# Tuning a minibinder against a Thiomicrorhabdus transcriptional regulator

The target is a helix-turn-helix transcriptional regulator from Thiomicrorhabdus, or possibly one domain of it: MLIEDTILTTGPTYIYAREPDALKNWLISCKGEAEIIHNLEVLNEVPQLEDSIIFLHKSDEVNDSLIKGLSQQGAKILLFSNKPETQEGLHYFSLGIRGYLNTFANQERIHQAMETINQGHIWLGQNIMQAMIQGLTTPSTLVNESWRDILTEREIEVVEQVIDGHSNKEIARILDITERTVKAHLQHIFQKFETKDRLSLAMKIKNWGND

The starting minibinder has 77 residues: NDDDSPEERDRRLEHAVMKILSVAFYFLADPDADRDKAIKEITDKYDEYKKKNPDQTDSIKVLKAFRDLAIKLVKAR

The site combines hydrophobic patches, around target F93, I122, M129 and L199, with a charged region that includes K183, D197 and K204. Binder helix 1 stretches from target F190 and K183 to F93 and S94, while helix 3 covers L199, M203, M132 and L136.

All structures and binding effects here are computed predictions, and none has been measured. Each candidate mutates the template, meaning the best binder so far.

## 1. E7D + V17S

Would E7D + V17S disrupt binding to the target? Yes, predicted binding is severely disrupted. Binder E7 forms a salt bridge with target K183, which the shorter aspartate fails to keep. Binder V17 rests against target M129, which serine only grazes, and binder E14, L21 and Q56 also lose packing. Either mutation could be responsible, and neither is kept.

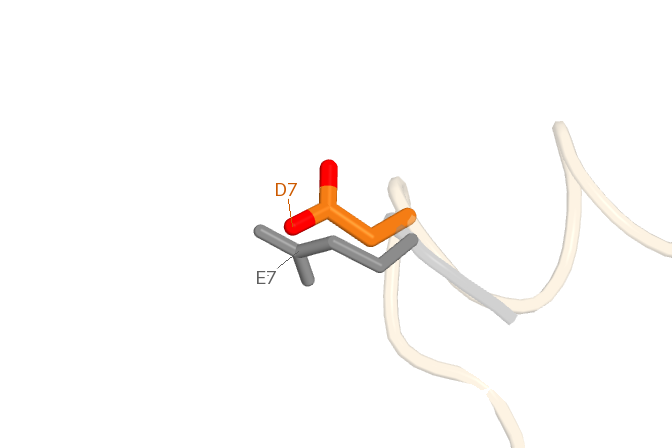
E7D, with the old binder laid onto the new pose, the old side chain gray and the new orange; target residues, blue in other close-ups, are too distant to be drawn. These views use one predicted model apiece and draw its polar contacts as dashes; the text follows the consensus of the predictions, so the two can differ.

## 2. F25Y + D58E

Which direction does binding move with F25Y + D58E? Sharply downward in the prediction, so the template stands. Binder F25 nestles against target L90, F93 and I122, and binder D58 pairs with target K204. The candidate cannot be placed reliably, so its contacts are unknown. An added hydroxyl may suit the greasy patch poorly, or a longer acid may misalign the salt bridge.

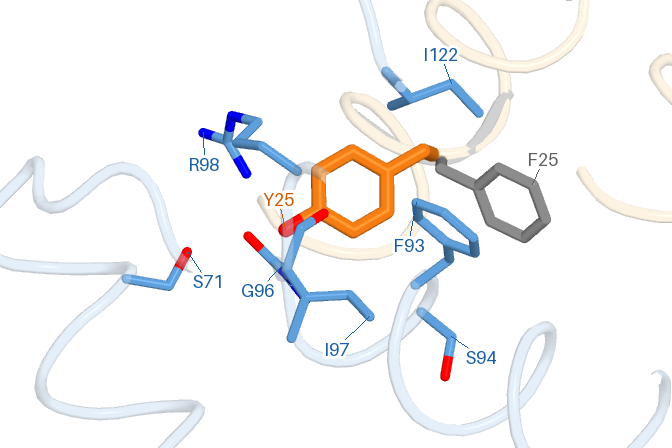
F25Y laid onto the earlier pose, near target F93, S94, I97 and I122.

## 3. F25Y + V62L

Does F25Y + V62L sacrifice binding strength? Yes, much of the predicted strength is lost, and the pair is dropped. Binder V62 fits against target L199, S200 and M203, where leucine might be too bulky. No dependable bound arrangement emerges to check this. Suspicion falls on tyrosine again, although it is not tested alone.

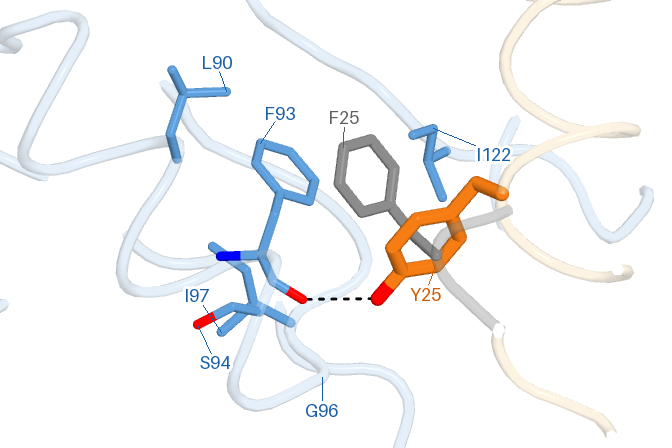
F25Y beside target L90, F93, S94 and I122.

## 4. E14W + L28H

Is binding to the target diminished in the E14W + L28H candidate? Yes, modelled binding is greatly diminished, and the template stays. Binder E14 lies against target M129, and binder L28 against target S94. Tryptophan could crowd the first spot or histidine fit the second poorly, but the mutated complex is too uncertain to tell.

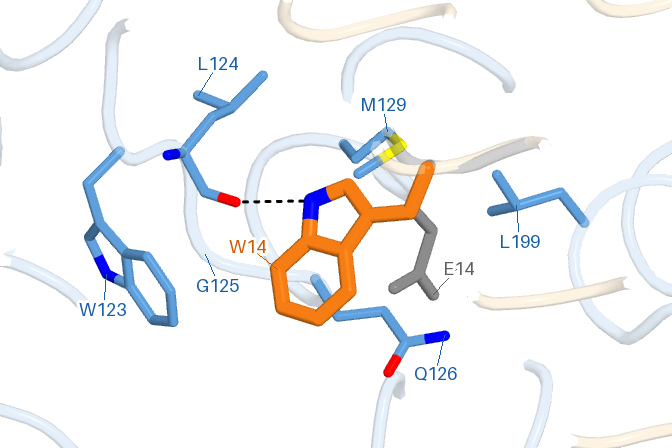
E14W among target W123, L124, Q126 and M129.

## 5. P6F + S22T

Would P6F + S22T disrupt binding to the target? No, it enhances predicted binding and becomes the template. Binder P6 touches only target F190, whereas phenylalanine also reaches K183, L186 and Q187. Binder T22 keeps serine's packing and hydrogen bond to the backbone of target I122, and adds packing against H121, plausibly through its extra methyl group. Binder Y26 stops packing against target G120. Both new side chains cover more of the target, so neither can claim sole credit.

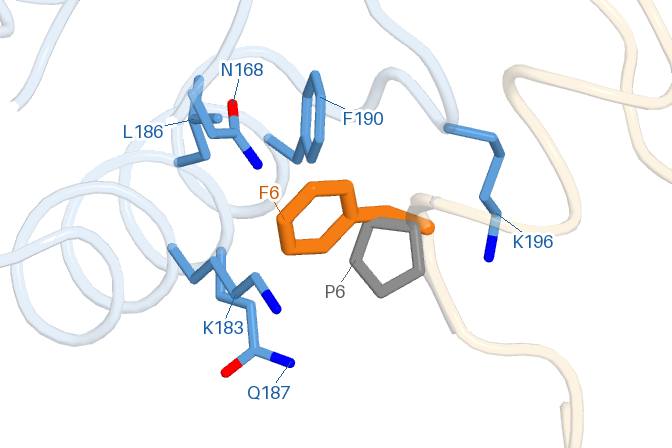
P6F beside target K183, L186, Q187 and F190.

## 6. M18D

Which direction does binding move with M18D? Upward, by prediction, and the mutation is carried forward. Methionine lies against target W123, L124 and M129. Aspartate instead meets T116 and I122 and hydrogen-bonds to the backbone of L124. Binder E14 also gains contact with target Q126, and binder S59 gains hydrogen bonding to target S200. The likely lesson is that even a hydrophobic stretch exposes backbone groups that reward a polar partner.

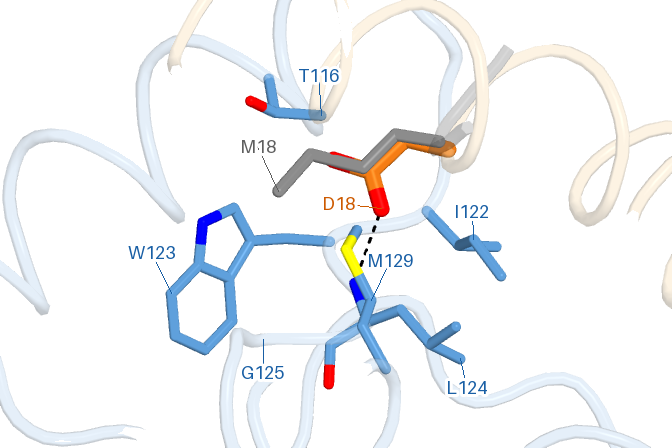
M18D near target T116, I122, W123 and L124.

## 7. L28Y

Does L28Y sacrifice binding strength? Yes, computed strength falls, so leucine stays. Both side chains rest against target S94, and the larger ring finds no new partner. The contacts do not explain the loss.

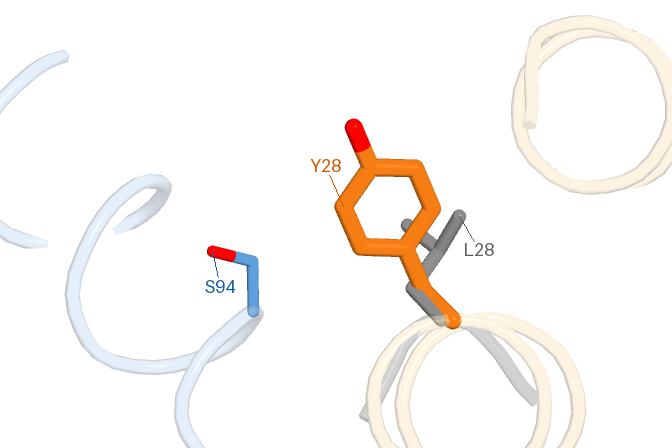
L28Y next to target S94.

## 8. F66L

Is binding to the target diminished in the F66L candidate? Yes, it is predicted to be far weaker, and phenylalanine stays. Binder F66 spans target M129, M132, I133 and L136, while leucine merely brushes L136. Despite some new packing elsewhere, binder E14 loses its packing and binder D18 its bond to the target L124 backbone. The broad ring appears both to fill this patch and to help seat helix 1.

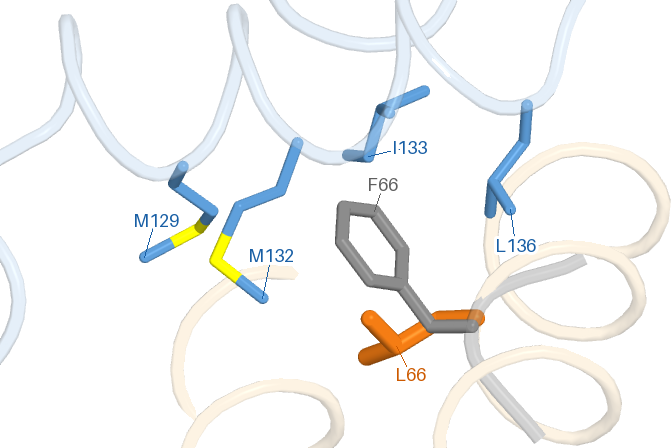
F66L facing target M129, M132, I133 and L136.

## 9. E7N

Would E7N disrupt binding to the target? Yes, modelled binding is badly disrupted, and the mutation is discarded. Asparagine is shorter than glutamate and uncharged, so it cannot reproduce the salt bridge to target K183. The binder no longer settles into a trustworthy position, which suggests that this charge pair is an anchor.

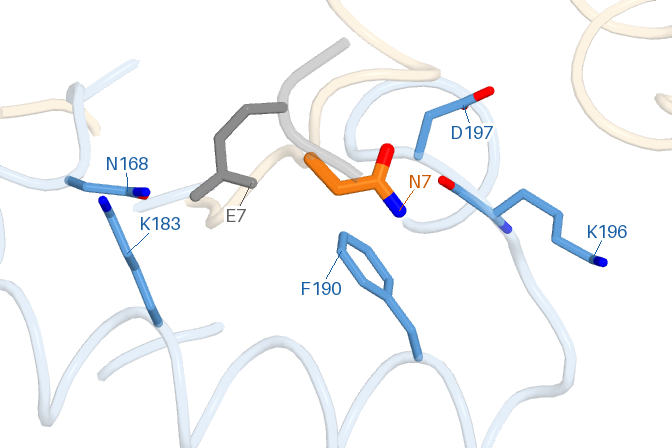
E7N laid onto the earlier pose, near target N168, K183 and F190.

## 10. F6D

Which direction does binding move with F6D? Nowhere; the prediction stays about flat, and the template keeps F6. Aspartate retains contact with target F190 but gives up K183, L186 and Q187, and binder S59 loses its side-chain bond to target S200. The ring's extra packing seems dispensable, hinting that S22T matters more in candidate 5.

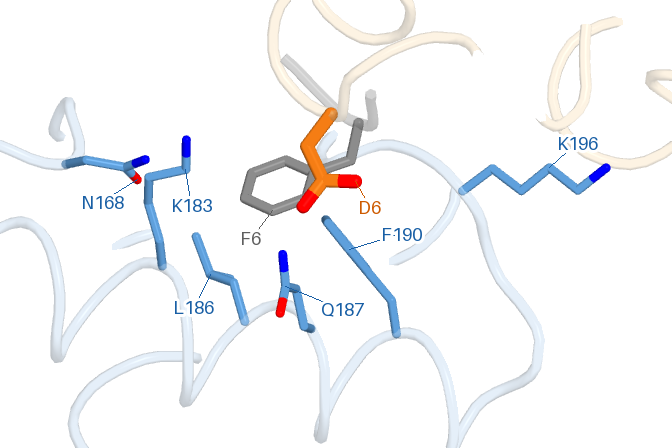
F6D beside target K183, L186, Q187 and F190.

## 11. S59N

Does S59N sacrifice binding strength? Yes, a large loss is expected, and serine stays. Binder S59 hydrogen-bonds to target D197 and S200. Asparagine is also polar, yet yields no convincing complex, perhaps because the space admits only a small side chain.

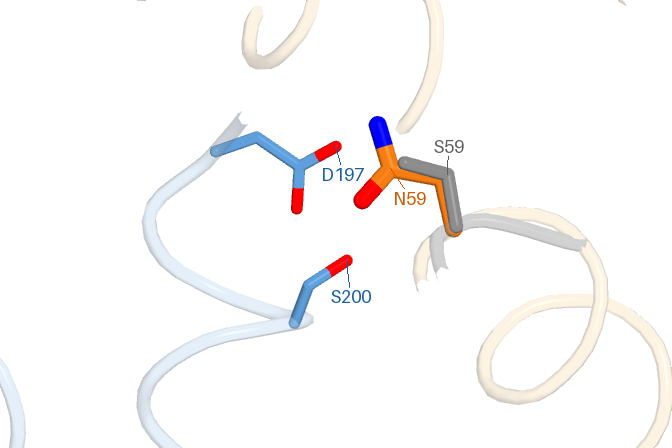
S59N laid onto the earlier pose, beside target D197 and S200.

## 12. D18P + D58E

Is binding to the target diminished in the D18P + D58E candidate? Yes, predicted binding falls steeply, and neither mutation is kept. Proline still touches target I122 but loses aspartate's contact with T116 and its bond to the L124 backbone, and it may distort helix 1. Binder E58 only skims target K204 and its surroundings, where D58 makes a salt bridge. With both helices affected, the blame cannot be divided.

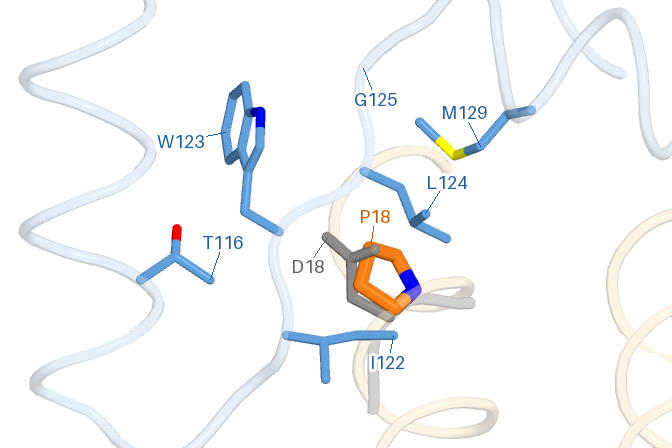
D18P near target T116, I122, W123 and L124.

## 13. Y26S + L69I

Would Y26S + L69I disrupt binding to the target? No, it enhances computed binding, and both mutations enter the template. Binder Y26 hydrogen-bonds to target R98 and the G120 backbone, whereas serine makes no lasting contact. Binder I69 meets target M132 and L136, just as leucine does. Elsewhere, binder D10 gains a salt bridge to target R198, and the backbone of binder S59 loses its bond to target S200. The local contacts do not explain the gain; the binder may simply sit better overall.

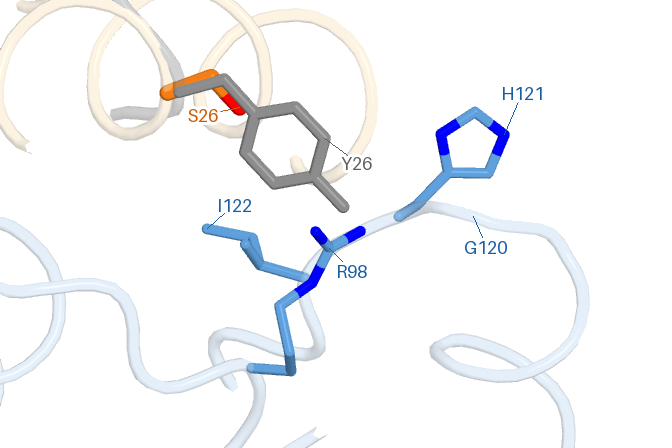
Y26S near target R98, G120, H121 and I122.

## 14. Q56E

Which direction does binding move with Q56E? It stays roughly level in the model, so the template keeps Q56. This binder loop residue goes from scarcely reaching target K196 to forming a salt bridge with it. A charge pair on a loop may gain little over each partner's interactions with water.

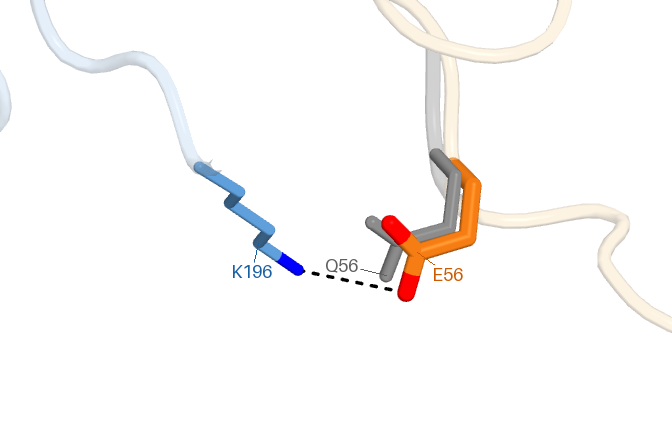
Q56E next to target K196.

## 15. E7D + F25Y

Does E7D + F25Y sacrifice binding strength? Yes, predicted strength drops heavily, and the pair is rejected. The mutations shorten the acid that pairs with target K183 and add a hydroxyl to the ring lying against target L90, F93, S94 and I122. No reliable placement results. Both changes look conservative, but at least one appears poorly tolerated.

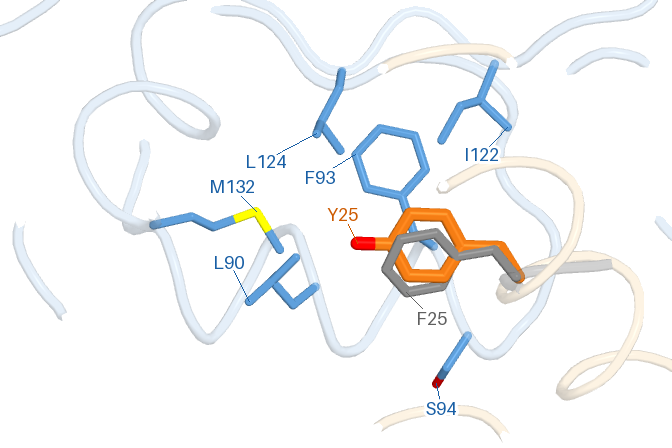
F25Y laid onto the earlier pose, among target L90, F93, S94 and I122.

## 16. E14V + K19N

Is binding to the target diminished in the E14V + K19N candidate? Yes, modelled binding is diminished, and the template is unchanged. Valine keeps glutamate's contact with target M129 but loses the packing and hydrogen bond to Q126. Asparagine keeps lysine's contact with target H121 and adds a hydrogen bond, while binder E7 and L21 gain packing. Losing target Q126 may outweigh these gains, though neither mutation is isolated.

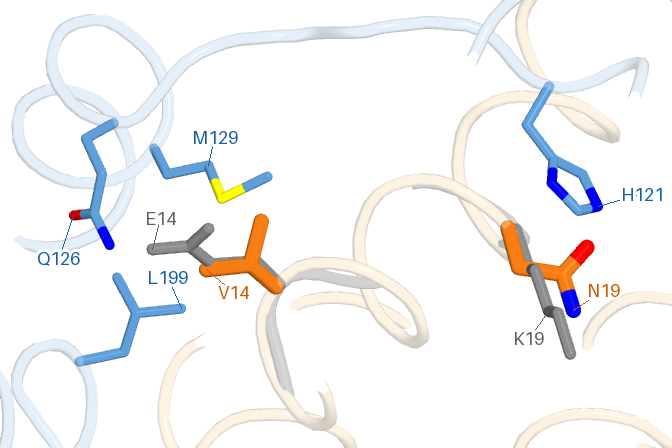
E14V + K19N with target H121, Q126, M129 and L199.

## 17. E7F + I69Q

Would E7F + I69Q disrupt binding to the target? Yes, severe disruption is predicted, and neither mutation is adopted. Phenylalanine removes the charge that pairs with target K183, and glutamine puts a polar group where binder I69 meets target M132 and L136. Either could hurt, but the candidate's position is too uncertain to read new contacts.

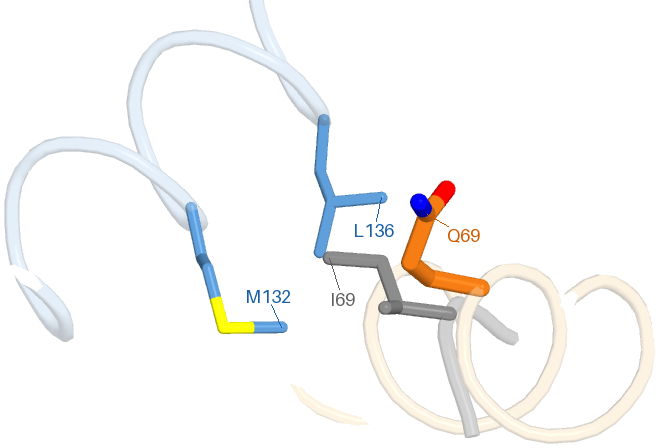
I69Q beside target M132 and L136.

## What does this target want from a binder?

The best design carries P6F + M18D + S22T + Y26S + L69I and is predicted to bind far better than the start, with a confidently modelled interface: NDDDSFEERDRRLEHAVDKILTVAFSFLADPDADRDKAIKEITDKYDEYKKKNPDQTDSIKVLKAFRDIAIKLVKAR

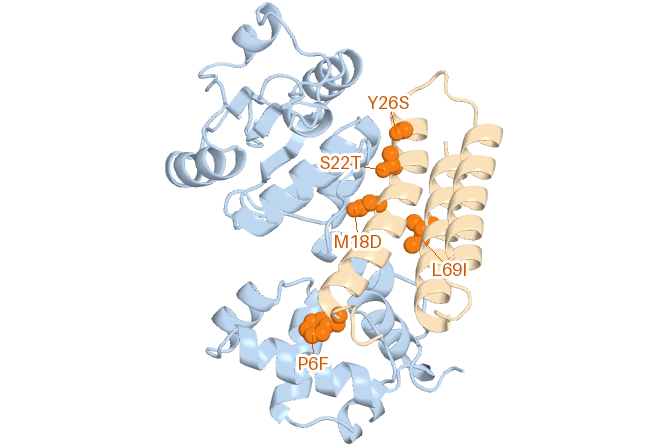
The final complex, with the target pale blue, the binder pale orange and the side chains that differ from the start as orange spheres.

The predictions favor hydrophobic packing combined with closely fitted polar contacts. Single mutations give the clearest evidence: the binder does best with glutamate at 7 for target K183, aspartate at 18 for the target L124 backbone, a small serine at 59 for target D197 and S200, and phenylalanine at 66 across target M129, M132 and I133.

Paired mutations give more tentative support to binder F25, V62 and I69 on the hydrophobic patches, T22 against target H121 and I122, E14 at target Q126, and D58 at target K204. Binder positions 6 and 56 tolerate the acids tried there, and position 26 can do without a large side chain.

The predictions argue against shrinking binder F66, enlarging S59, removing the charge of E7 or placing tyrosine at 28. Every candidate containing E7D, F25Y or D58E also fares far worse, though always with a second mutation, so even chemically similar replacements deserve caution at these positions.